# Fitting an antibody to a bacterial toxin

The site on this target, a toxin from Gammaproteobacteria, poses a mixed chemical problem. Acidic and basic side chains lie among aromatic rings and aliphatic groups, so a binder must cover greasy surface while accommodating the charges beside it.

The binder is an antibody Fv. Every structure and outcome here is a computational prediction, not a laboratory measurement.

Target: MSVTPFIRPLARQDMLDIWQYTCDKWGRRQADRYLRELAEKLSVLAGMPELGRAADYIFSGLRVYHFRHHIVLYQITATHIDIIRVLHERMDVTQHPLS

Starting design: VH: EVQLVQSGAEVKKPGSSVKVSCKASGGTFNDAEYSWVRQAPGQGLEWMGGIDHLFGTINYAQKFQGRVTITADESTSTAYMELSSLRSEDTAVYYCAREDLFDPDFDDYSWGQGTLVTVSS VL: NFMLTQPHSVSESPGKTVTISCTRSSGDIIINSFYWYQQRPGSAPTTVIYRDINRPSGVPDRFSGSIDSSSNSASLTISGLKTEDEADYYCQSYQSSPFKEVFGGGTKLTVL

Backbone model:
């Protein structure tokens, strides 16, 4: 299994949005730190894909991993993990597009 | 780390209103959720509503819809809860609670000391 | 809409371990985090577990939280029980849309 996760376009935008509001509230240093820690966790997750919990009731094959104030929505492929979304934990997953 | 200090106890007559304050210190006021929870004598904790500064929303429990108003004053770092049309069954201790939503270094859930509101004729 | 069900009371001897359950009546436990609060008589609640498993500063490591997806439940485990642990314990979770917070009915822990 590759240790490099594939970041889907919506998840990339989610991560940029997280960086921006973290920067607005706590400054660039904290925003860079938060995103670096998130990226490190995504790599750990790619190496240990079963760390997240199965959420098949939302969508077959969907998995959820909690990172601080956010949840990582992903799926496991034969060669890597696909990061679908990175949402705040208070958001309703069923109200957000997964494509 | 974040300290929540509430306004003092109040005695109110039926039909009146009460407004309880909750002042936060030691954190960023606008990066948190503030919740209002009450506890009648000998009873459990009951959520009344809350204000979420991240999503810009105010949410009320259905039971209190129309009687409760939750507001905040950013300049004084103070959240408020007002309950109108008071009844004897509104006698309770009213708590505010705060959860950090985004601060990467503050990862806790704080409670105020509580405000006793007694409704009696 | 959902409820959180806790046992009304539990008791155990000093030095032993107790587990307090919190079962969610509908929807899956996986997405929405659980919180645990301790309340001693006459005092405000204090947080002992937040976001399923985390302890605030000052909470001893003998307090632990866990999630069991198969039973749709959260648990608070207190090991090495002390008489000072005698209190009411509440679990709490939330619903995202529409947003609401839900508390369990509370569990009175007696240390005998």
């Amino acid at each position: 299994m590759s240790v490099t996760p594939f970041i889907r376009p919506l998840a990339r935008q989610d991560m940029l949005d997280i960086w921006q509001y973290t920067c607005d509230k706590w400054g660039r240093r904290q925003a860079d730190r938060y995103l670096r820690e998130l990226a490190e966790k995504l790599s750990v997750l790619a190496g240990m894909p079963e760390l997240g919990r199965a959420a098949d009731y939302i969508f077959s094959g969907l998995r959820v991993y909690h990172f601080r104030h956010h949840i990582v929505l992903y799926q496991i492929t034969a060669t890597h993990i696909d990061i679908i979304r990175v949402l705040h934990e208070r958001m309703d997953v069923t109200q957000h597009p997964l494509s | 780390e974040v300290q929540l200090v509430q306004s003092g106890a109040e005695v109110k007559k039926p039909g009146s209103s009460v407004k309880v304050s909750c002042k936060a210190s030691g954190g960023t006021f606008n990066d948190a959720e503030y919740s209002w929870v009450r506890q009648a004598p000998g009873q459990g904790l009951e959520w009344m509503g809350g204000i979420d500064h991240l999503f810009g929303t105010i949410n009320y429990a259905q039971k209190f819809q129309g009687r409760v108003t939750i507001t905040a004053d950013e300049s004084t770092s103070t959240a408020y809860m007002e309950l109108s049309s008071l009844r004897s069954e509104d006698t309770a201790v009213y708590y505010c609670a705060r959860e950090d939503l985004f601060d990467p270094d503050f990862d806790d859930y704080s409670w105020g000391q509580g405000t006793l509101v007694t409704v009696s004729s | 809409n959902f409820m959180l069900t806790q046992p009304h009371s539990v008791s155990e001897s000093p030095g032993k371990t107790v587990t307090i359950s919190c079962t969610r009546s509908s929807g899956d436990i996986i997405i929405n985090s659980f919180y645990w609060y301790q309340q001693r008589p006459g005092s405000a609640p204090t947080t002992v577990i937040y976001r399923d498993i985390n302890r605030p500063s000052g909470v001893p490591d003998r307090f632990s939280g866990s999630i069991d997806s198969s039973s749709n439940s959260a648990s608070l485990t207190i090991s090495g029980l002390k008489t000072e642990d005698e209190a009411d314990y509440y679990c709490q979770s939330y619903q995202s849309s529409p947003f609401k917070e839900v508390f369990g009915g509370g569990t009175k822990l007696t240390v005998l």

Binder residues are marked heavy or light, and unmarked residues belong to the target. Numbering is sequential along each chain. Each round mutates the running best, initially the starting design, and mutations carry forward only where stated.

## Round 1

Q: Heavy phenylalanine 55 packs against His88, Arg90 and Met91, while light arginine 51 hydrogen-bonds to His69 and salt-bridges Glu89. What happens to binding on mutating heavy phenylalanine 55 to histidine and light arginine 51 to alanine?

A: Predicted binding falls sharply, and no reliable complex emerges. Losing a salt bridge and making a packing ring more polar could both contribute.

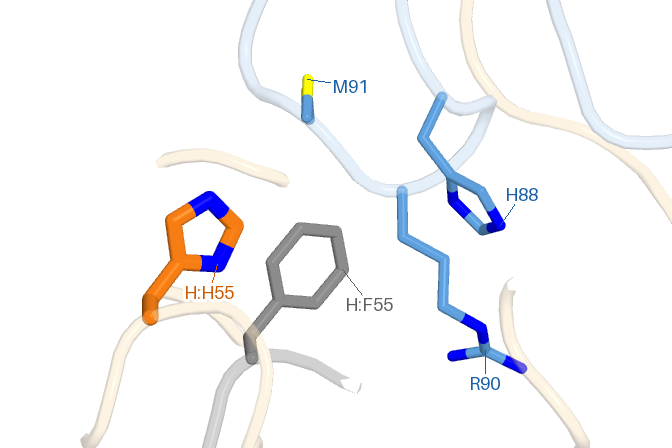
Heavy phenylalanine 55 to histidine beside His88, Arg90 and Met91, with the old side chain gray, the new one orange and target residues blue. In every panel, a dashed line is a polar contact in that particular model; some don't hold up in repeat predictions, and the text doesn't count them.

## Round 2

Q: Heavy aspartate 105 hydrogen-bonds to Gln30 and salt-bridges Arg33. Does heavy aspartate 105 to leucine, with heavy phenylalanine 55 to tyrosine against His88, Arg90 and Met91, give a stronger or weaker binder?

A: A weaker one is predicted, with its placement uncertain. Leucine cannot pair with Arg33, and tyrosine's hydroxyl may fit poorly.

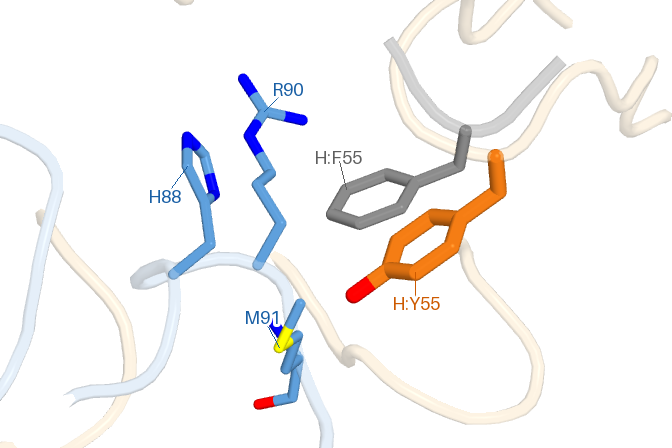
Heavy phenylalanine 55 to tyrosine beside His88, Arg90 and Met91.

## Round 3

Q: Heavy aspartate 31 rests on Trp26, and light serine 97 on Asp92. True or false: heavy aspartate 31 to tyrosine with light serine 97 to aspartate strengthens binding.

A: False; predicted binding is much weaker, with no dependable arrangement. The new carboxylate may repel Asp92, and tyrosine may crowd Trp26.

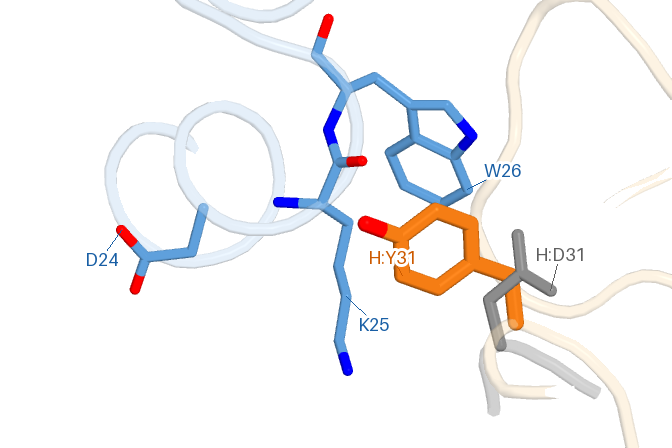
Heavy aspartate 31 to tyrosine, overlaid on the earlier pose near Asp24, Lys25 and Trp26.

## Round 4

Q: Heavy glutamate 99, in CDR-H3, salt-bridges Arg90 but lies near Glu89. Light isoleucine 31, in CDR-L1, contacts Ile58, Val64 and Val93. What follows from heavy glutamate 99 to leucine and light isoleucine 31 to leucine?

A: Predicted binding increases, and both mutations enter the running best. Heavy Leu99 only grazes Arg90, while light Leu31 keeps the same hydrophobic partners. Relieving repulsion from Glu89 may outweigh the lost salt bridge, although light Leu31 could also fit better.

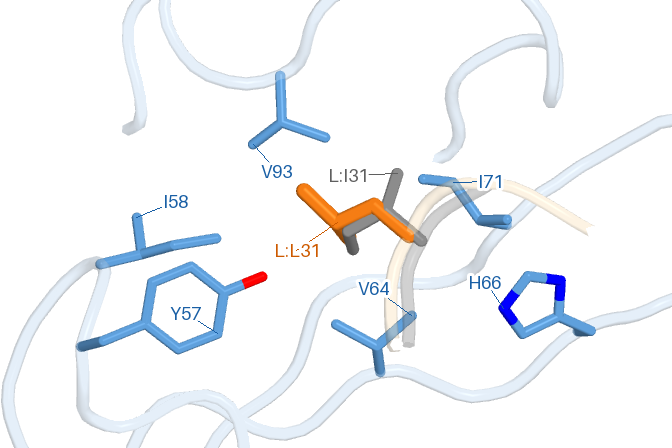
Light isoleucine 31 to leucine among Ile58, Val64 and Val93.

## Round 5

Q: Light leucine 31 occupies that hydrophobic patch, and light serine 96 touches Asp92 and hydrogen-bonds to the Arg90 backbone. Is binding stronger or weaker after light leucine 31 to lysine and light serine 96 to arginine?

A: Far weaker, by prediction, and the complex is poorly defined. Burying lysine's charge among aliphatic groups is probably costly, and arginine may be too bulky despite the nearby acid.

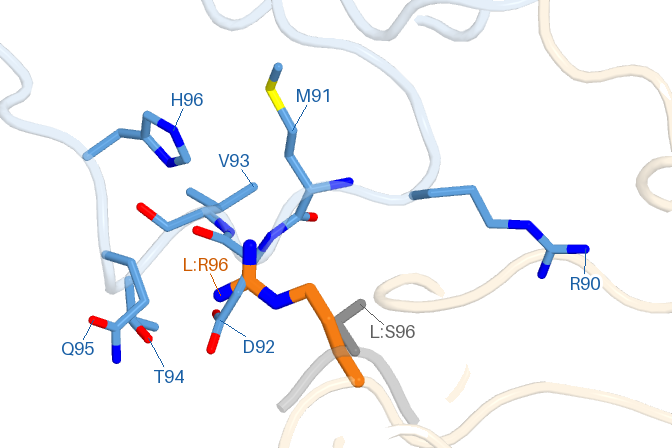
Light serine 96 to arginine, overlaid on the earlier pose near Arg90, Met91 and Asp92.

## Round 6

Q: Light isoleucine 30 lies against Arg53, its backbone hydrogen-bonded to His66; light serine 96 meets Arg90 and Asp92. True or false: light isoleucine 30 to valine with light serine 96 to alanine strengthens binding.

A: False; predicted binding is essentially unchanged, so the running best stands. Valine keeps the old contacts and adds Val64. Alanine retains Asp92 but loses the hydrogen bond to Arg90, and heavy Asp31 leaves Lys25. The serine's bond appears dispensable, unless gains and losses cancel.

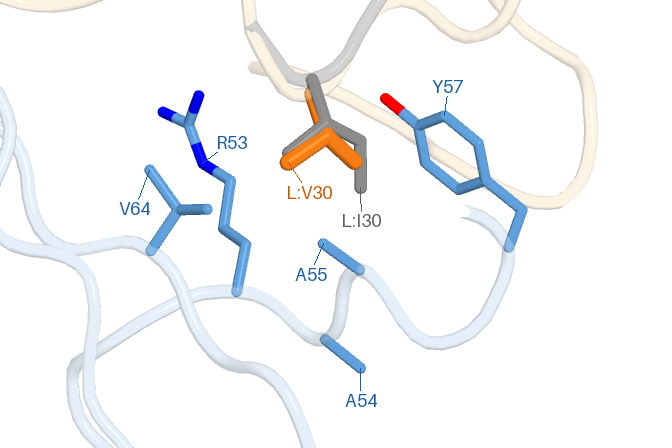
Light isoleucine 30 to valine near Arg53, Tyr57 and Val64.

## Round 7

Q: Light aspartate 28 contacts Tyr57, and light serine 33 skims His66 and Glu89. What happens with light aspartate 28 to leucine and light serine 33 to glutamine?

A: Predicted binding decreases. Leucine reaches Tyr57 and Ile58, glutamine hydrogen-bonds to His66, and light Ile30 gains Ala55. However, light Leu31 loses Val64, and heavy Asp31 loses Lys25 and its hydrogen bond to Tyr21. The local gains seem to disturb the fit elsewhere.

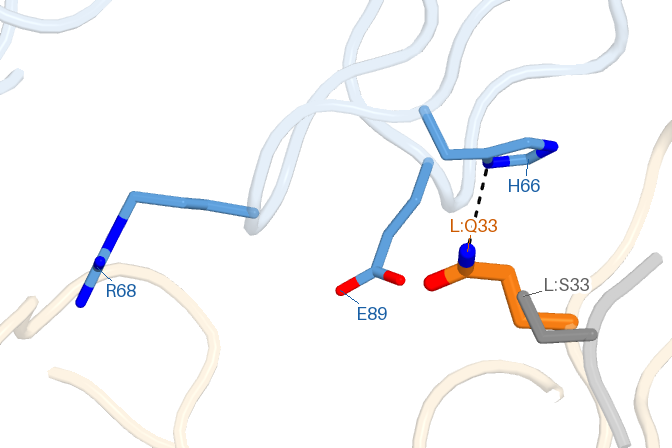
Light serine 33 to glutamine beside His66, Arg68 and Glu89.

## Round 8

Q: Heavy threonine 28 brushes Trp26, and heavy phenylalanine 55 now rests on Met91. Do heavy threonine 28 to methionine and heavy phenylalanine 55 to tryptophan make a stronger or weaker binder?

A: A weaker one, as modelled. Methionine settles on Trp26 and tryptophan on His88 and Met91, while heavy Leu54 loses His88. The larger ring may crowd its loop, but the contacts offer no clear explanation.

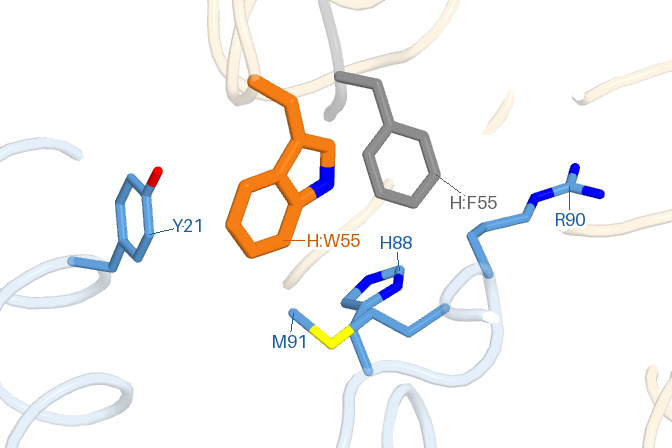
Heavy phenylalanine 55 to tryptophan near Tyr21, His88, Arg90 and Met91.

## Round 9

Q: Heavy phenylalanine 102 nestles among Tyr21, Trp26, His70 and His88; light isoleucine 30 meets Arg53 and His66. True or false: heavy phenylalanine 102 to leucine with light isoleucine 30 to leucine strengthens binding.

A: False; computed binding drops steeply, leaving no trustworthy pose. The target's cluster of rings probably prefers an aromatic partner, and light position 30 may favor a side chain branched near the backbone.

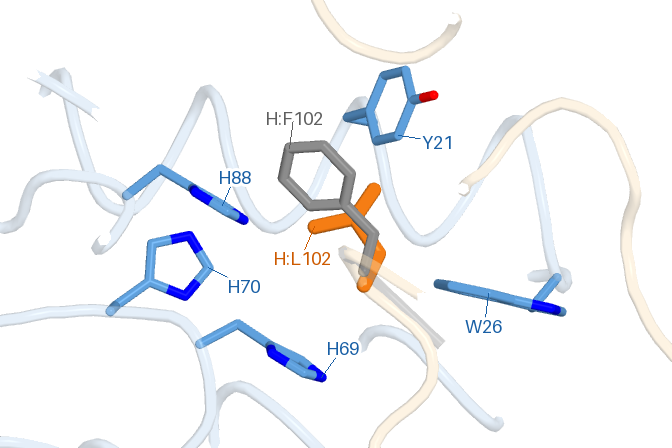
Heavy phenylalanine 102 to leucine among Tyr21, Trp26, His70 and His88.

## Round 10

Q: Heavy glutamate 33 salt-bridges Arg90. Light tyrosine 94 lies against that arginine and hydrogen-bonds to the Glu89 backbone. What do heavy glutamate 33 to tyrosine and light tyrosine 94 to glutamate do to binding?

A: Predicted binding decreases greatly, and the docking is uncertain. Exchanging acid and ring probably disrupts both interactions with Arg90 and puts negative charge near Glu89.

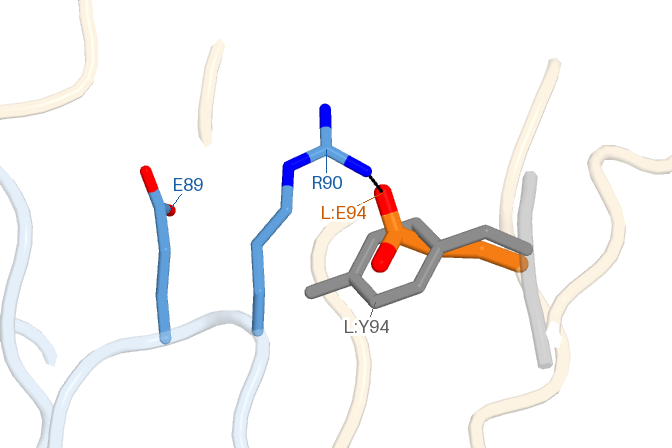
Light tyrosine 94 to glutamate beside Glu89 and Arg90.

## Round 11

Q: Heavy aspartate 107 salt-bridges Arg68, and light serine 33 sits at the edge of His66 and Glu89. Is binding stronger or weaker with heavy aspartate 107 to threonine and light serine 33 to aspartate?

A: Much weaker in the prediction, which yields no settled geometry. Plausibly, one mutation removes an attraction while the other adds repulsion from Glu89.

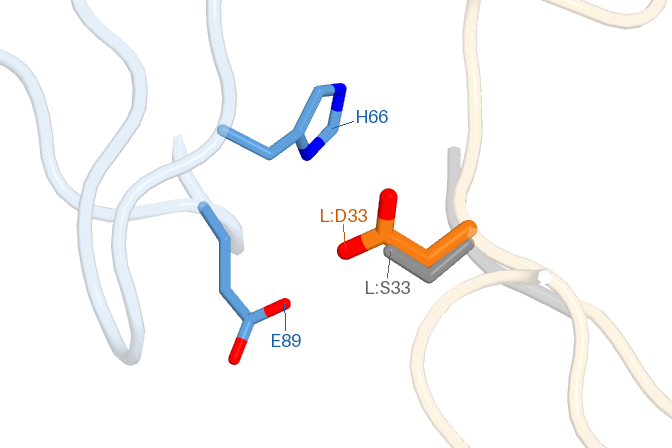
Light serine 33 to aspartate, overlaid on the earlier pose beside His66 and Glu89.

## Round 12

Q: Light arginine 51 salt-bridges Glu89 and hydrogen-bonds to His69 and the Arg68 backbone; light serine 96 meets Arg90 and Asp92. True or false: light arginine 51 to lysine with light serine 96 to glycine strengthens binding.

A: False; far weaker binding is expected, and contacts cannot be reliably assigned. Lysine keeps the charge but probably cannot reproduce arginine's spread of hydrogen bonds. Glycine may also loosen CDR-L3.

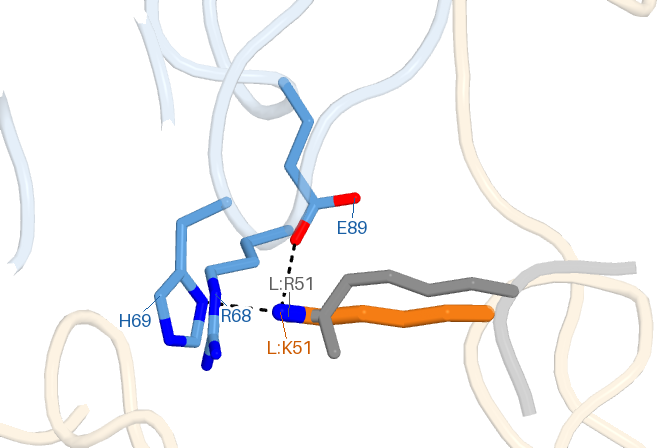
Light arginine 51 to lysine beside Arg68, His69 and Glu89.

## Round 13

Q: Light leucine 31 covers Ile58, Val64 and Val93, while light tyrosine 94 engages Glu89 and Arg90. How does binding respond to light leucine 31 to valine and light tyrosine 94 to tryptophan?

A: Modelled binding falls a long way, without a convincing complex. Valine may be too short for the patch, and tryptophan adds bulk while lacking tyrosine's hydroxyl.

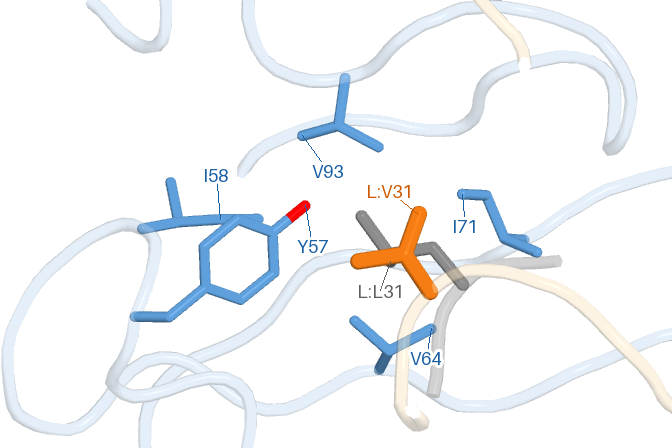
Light leucine 31 to valine among Ile58, Val64 and Val93.

## Round 14

Q: Light aspartate 28 touches Tyr57, and light isoleucine 30 contacts Arg53 and His66. Do light aspartate 28 to tyrosine and light isoleucine 30 to valine give a stronger or weaker binder?

A: A stronger one is predicted, and both mutations join the running best. Both new residues contact Tyr57, and valine retains Arg53 and His66, though heavy Asp31 loses Lys25. Valine was part of a neutral pair in round 6, so ring packing by light Tyr28 is a plausible contributor, but its effect is not isolated.

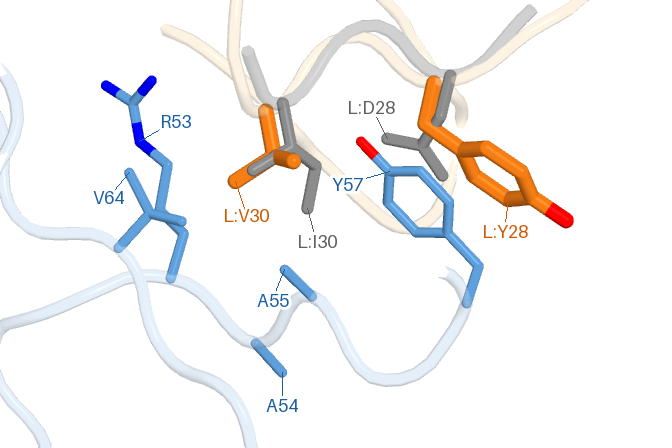
Light isoleucine 30 to valine and light aspartate 28 to tyrosine near Arg53, Tyr57 and Val64.

## Round 15

Q: Heavy aspartate 100 scarcely reaches His69; heavy phenylalanine 102 contacts Tyr21, Trp26, His70 and His88. True or false: heavy aspartate 100 to glutamate with heavy phenylalanine 102 to valine strengthens binding.

A: False; predicted binding weakens. Glutamate packs against His69, but valine keeps only Tyr21 and Trp26, and heavy Leu101 loses its backbone hydrogen bond to His69. As in round 9, a smaller aliphatic residue seems a poor substitute for the ring.

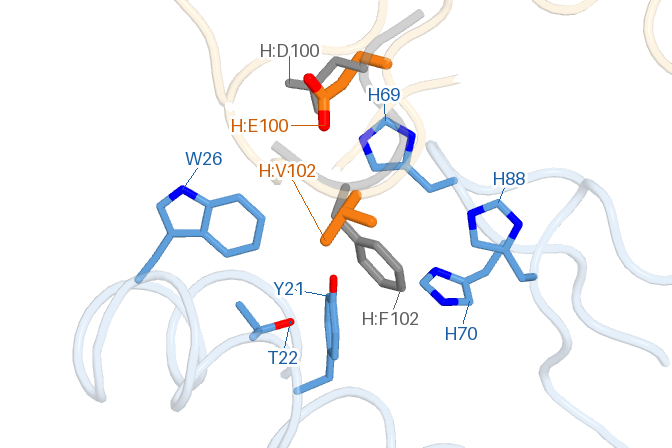
Heavy phenylalanine 102 to valine and heavy aspartate 100 to glutamate near Tyr21, Trp26, His69 and His88.

## Round 16

Q: Light tyrosine 94 engages Arg90 and the Glu89 backbone, and light serine 97 touches Asp92. What happens with light tyrosine 94 to glutamate and light serine 97 to arginine?

A: Predicted binding decreases sharply, with no credible placement. Arginine could in principle pair with Asp92, but this variant shares light Glu94 with round 10, suggesting that an acid is unwelcome there.

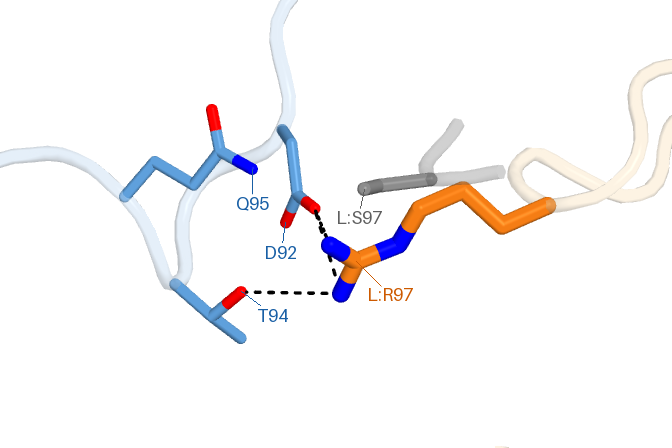
Light serine 97 to arginine near Asp92, Thr94 and Gln95.

## Round 17

Q: In CDR-H2, heavy aspartate 52 has no consistent target contact, while heavy leucine 54 touches Tyr21 and His88. Is binding stronger or weaker after heavy aspartate 52 to asparagine and heavy leucine 54 to alanine?

A: Stronger, as computed, and both mutations enter the running best. Asparagine just brushes Arg90, as alanine does Tyr21. Heavy Asp107 regains its salt bridge to Arg68, while heavy Phe102 loses His70. Less bulk and charge may let neighboring loops settle, though the local contacts do not explain the gain.

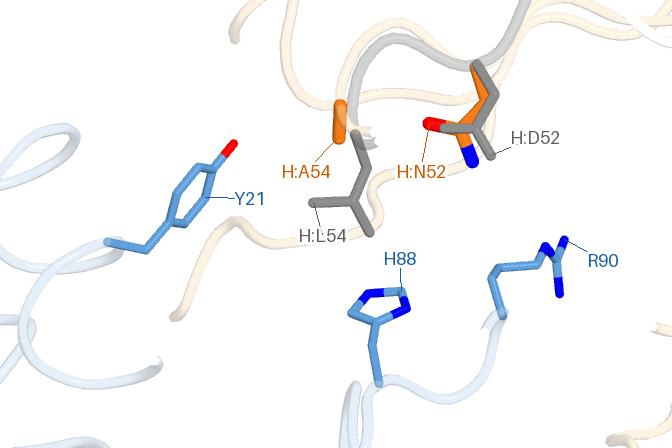
Heavy leucine 54 to alanine and heavy aspartate 52 to asparagine near Tyr21, His88 and Arg90.

## What this target wants

The overall best combines heavy Asn52, Ala54 and Leu99 with light Tyr28, Val30 and Leu31. It is predicted to bind far better than the start, with moderate confidence in the modelled interface.

Final design: VH: EVQLVQSGAEVKKPGSSVKVSCKASGGTFNDAEYSWVRQAPGQGLEWMGGINHAFGTINYAQKFQGRVTITADESTSTAYMELSSLRSEDTAVYYCARLDLFDPDFDDYSWGQGTLVTVSS VL: NFMLTQPHSVSESPGKTVTISCTRSSGYIVLNSFYWYQQRPGSAPTTVIYRDINRPSGVPDRFSGSIDSSSNSASLTISGLKTEDEADYYCQSYQSSPFKEVFGGGTKLTVL

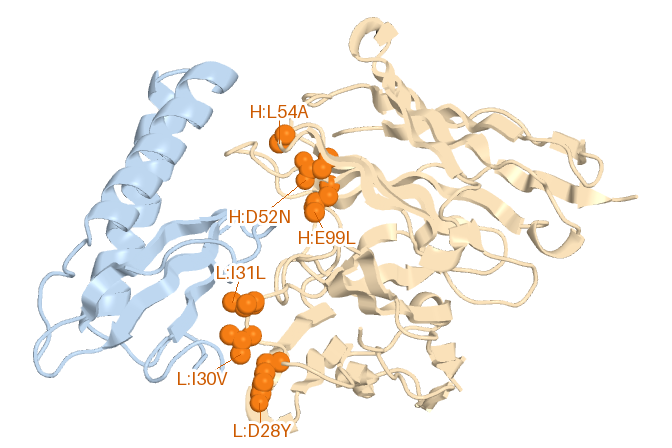
The final complex, with the target pale blue, the binder pale orange and side chains that differ from the start as orange spheres.

The mutations come in pairs, so single-position preferences remain inferences. For packing, the predictions favor phenylalanine at heavy 102 against Tyr21, Trp26 and His88, and another at heavy 55 against Met91. They favor leucine at light 31 on Ile58, Val64 and Val93, and light Tyr28 with light Val30 around Tyr57.

For polar contacts, they favor keeping heavy Glu33 and light Tyr94 around Arg90, light Arg51 against Glu89 and His69, and aspartates at heavy 31, 105 and 107 facing Lys25, Arg33 and Arg68. Small neutral side chains suit light 33, 96 and 97, although glycine at light 96 is suspect.

The predictions argue against acids near Glu89 or Asp92, charge in the aliphatic patch, and resizing the rings that already fit. They also discourage adding bulk merely to gain contacts, which can cost interactions elsewhere.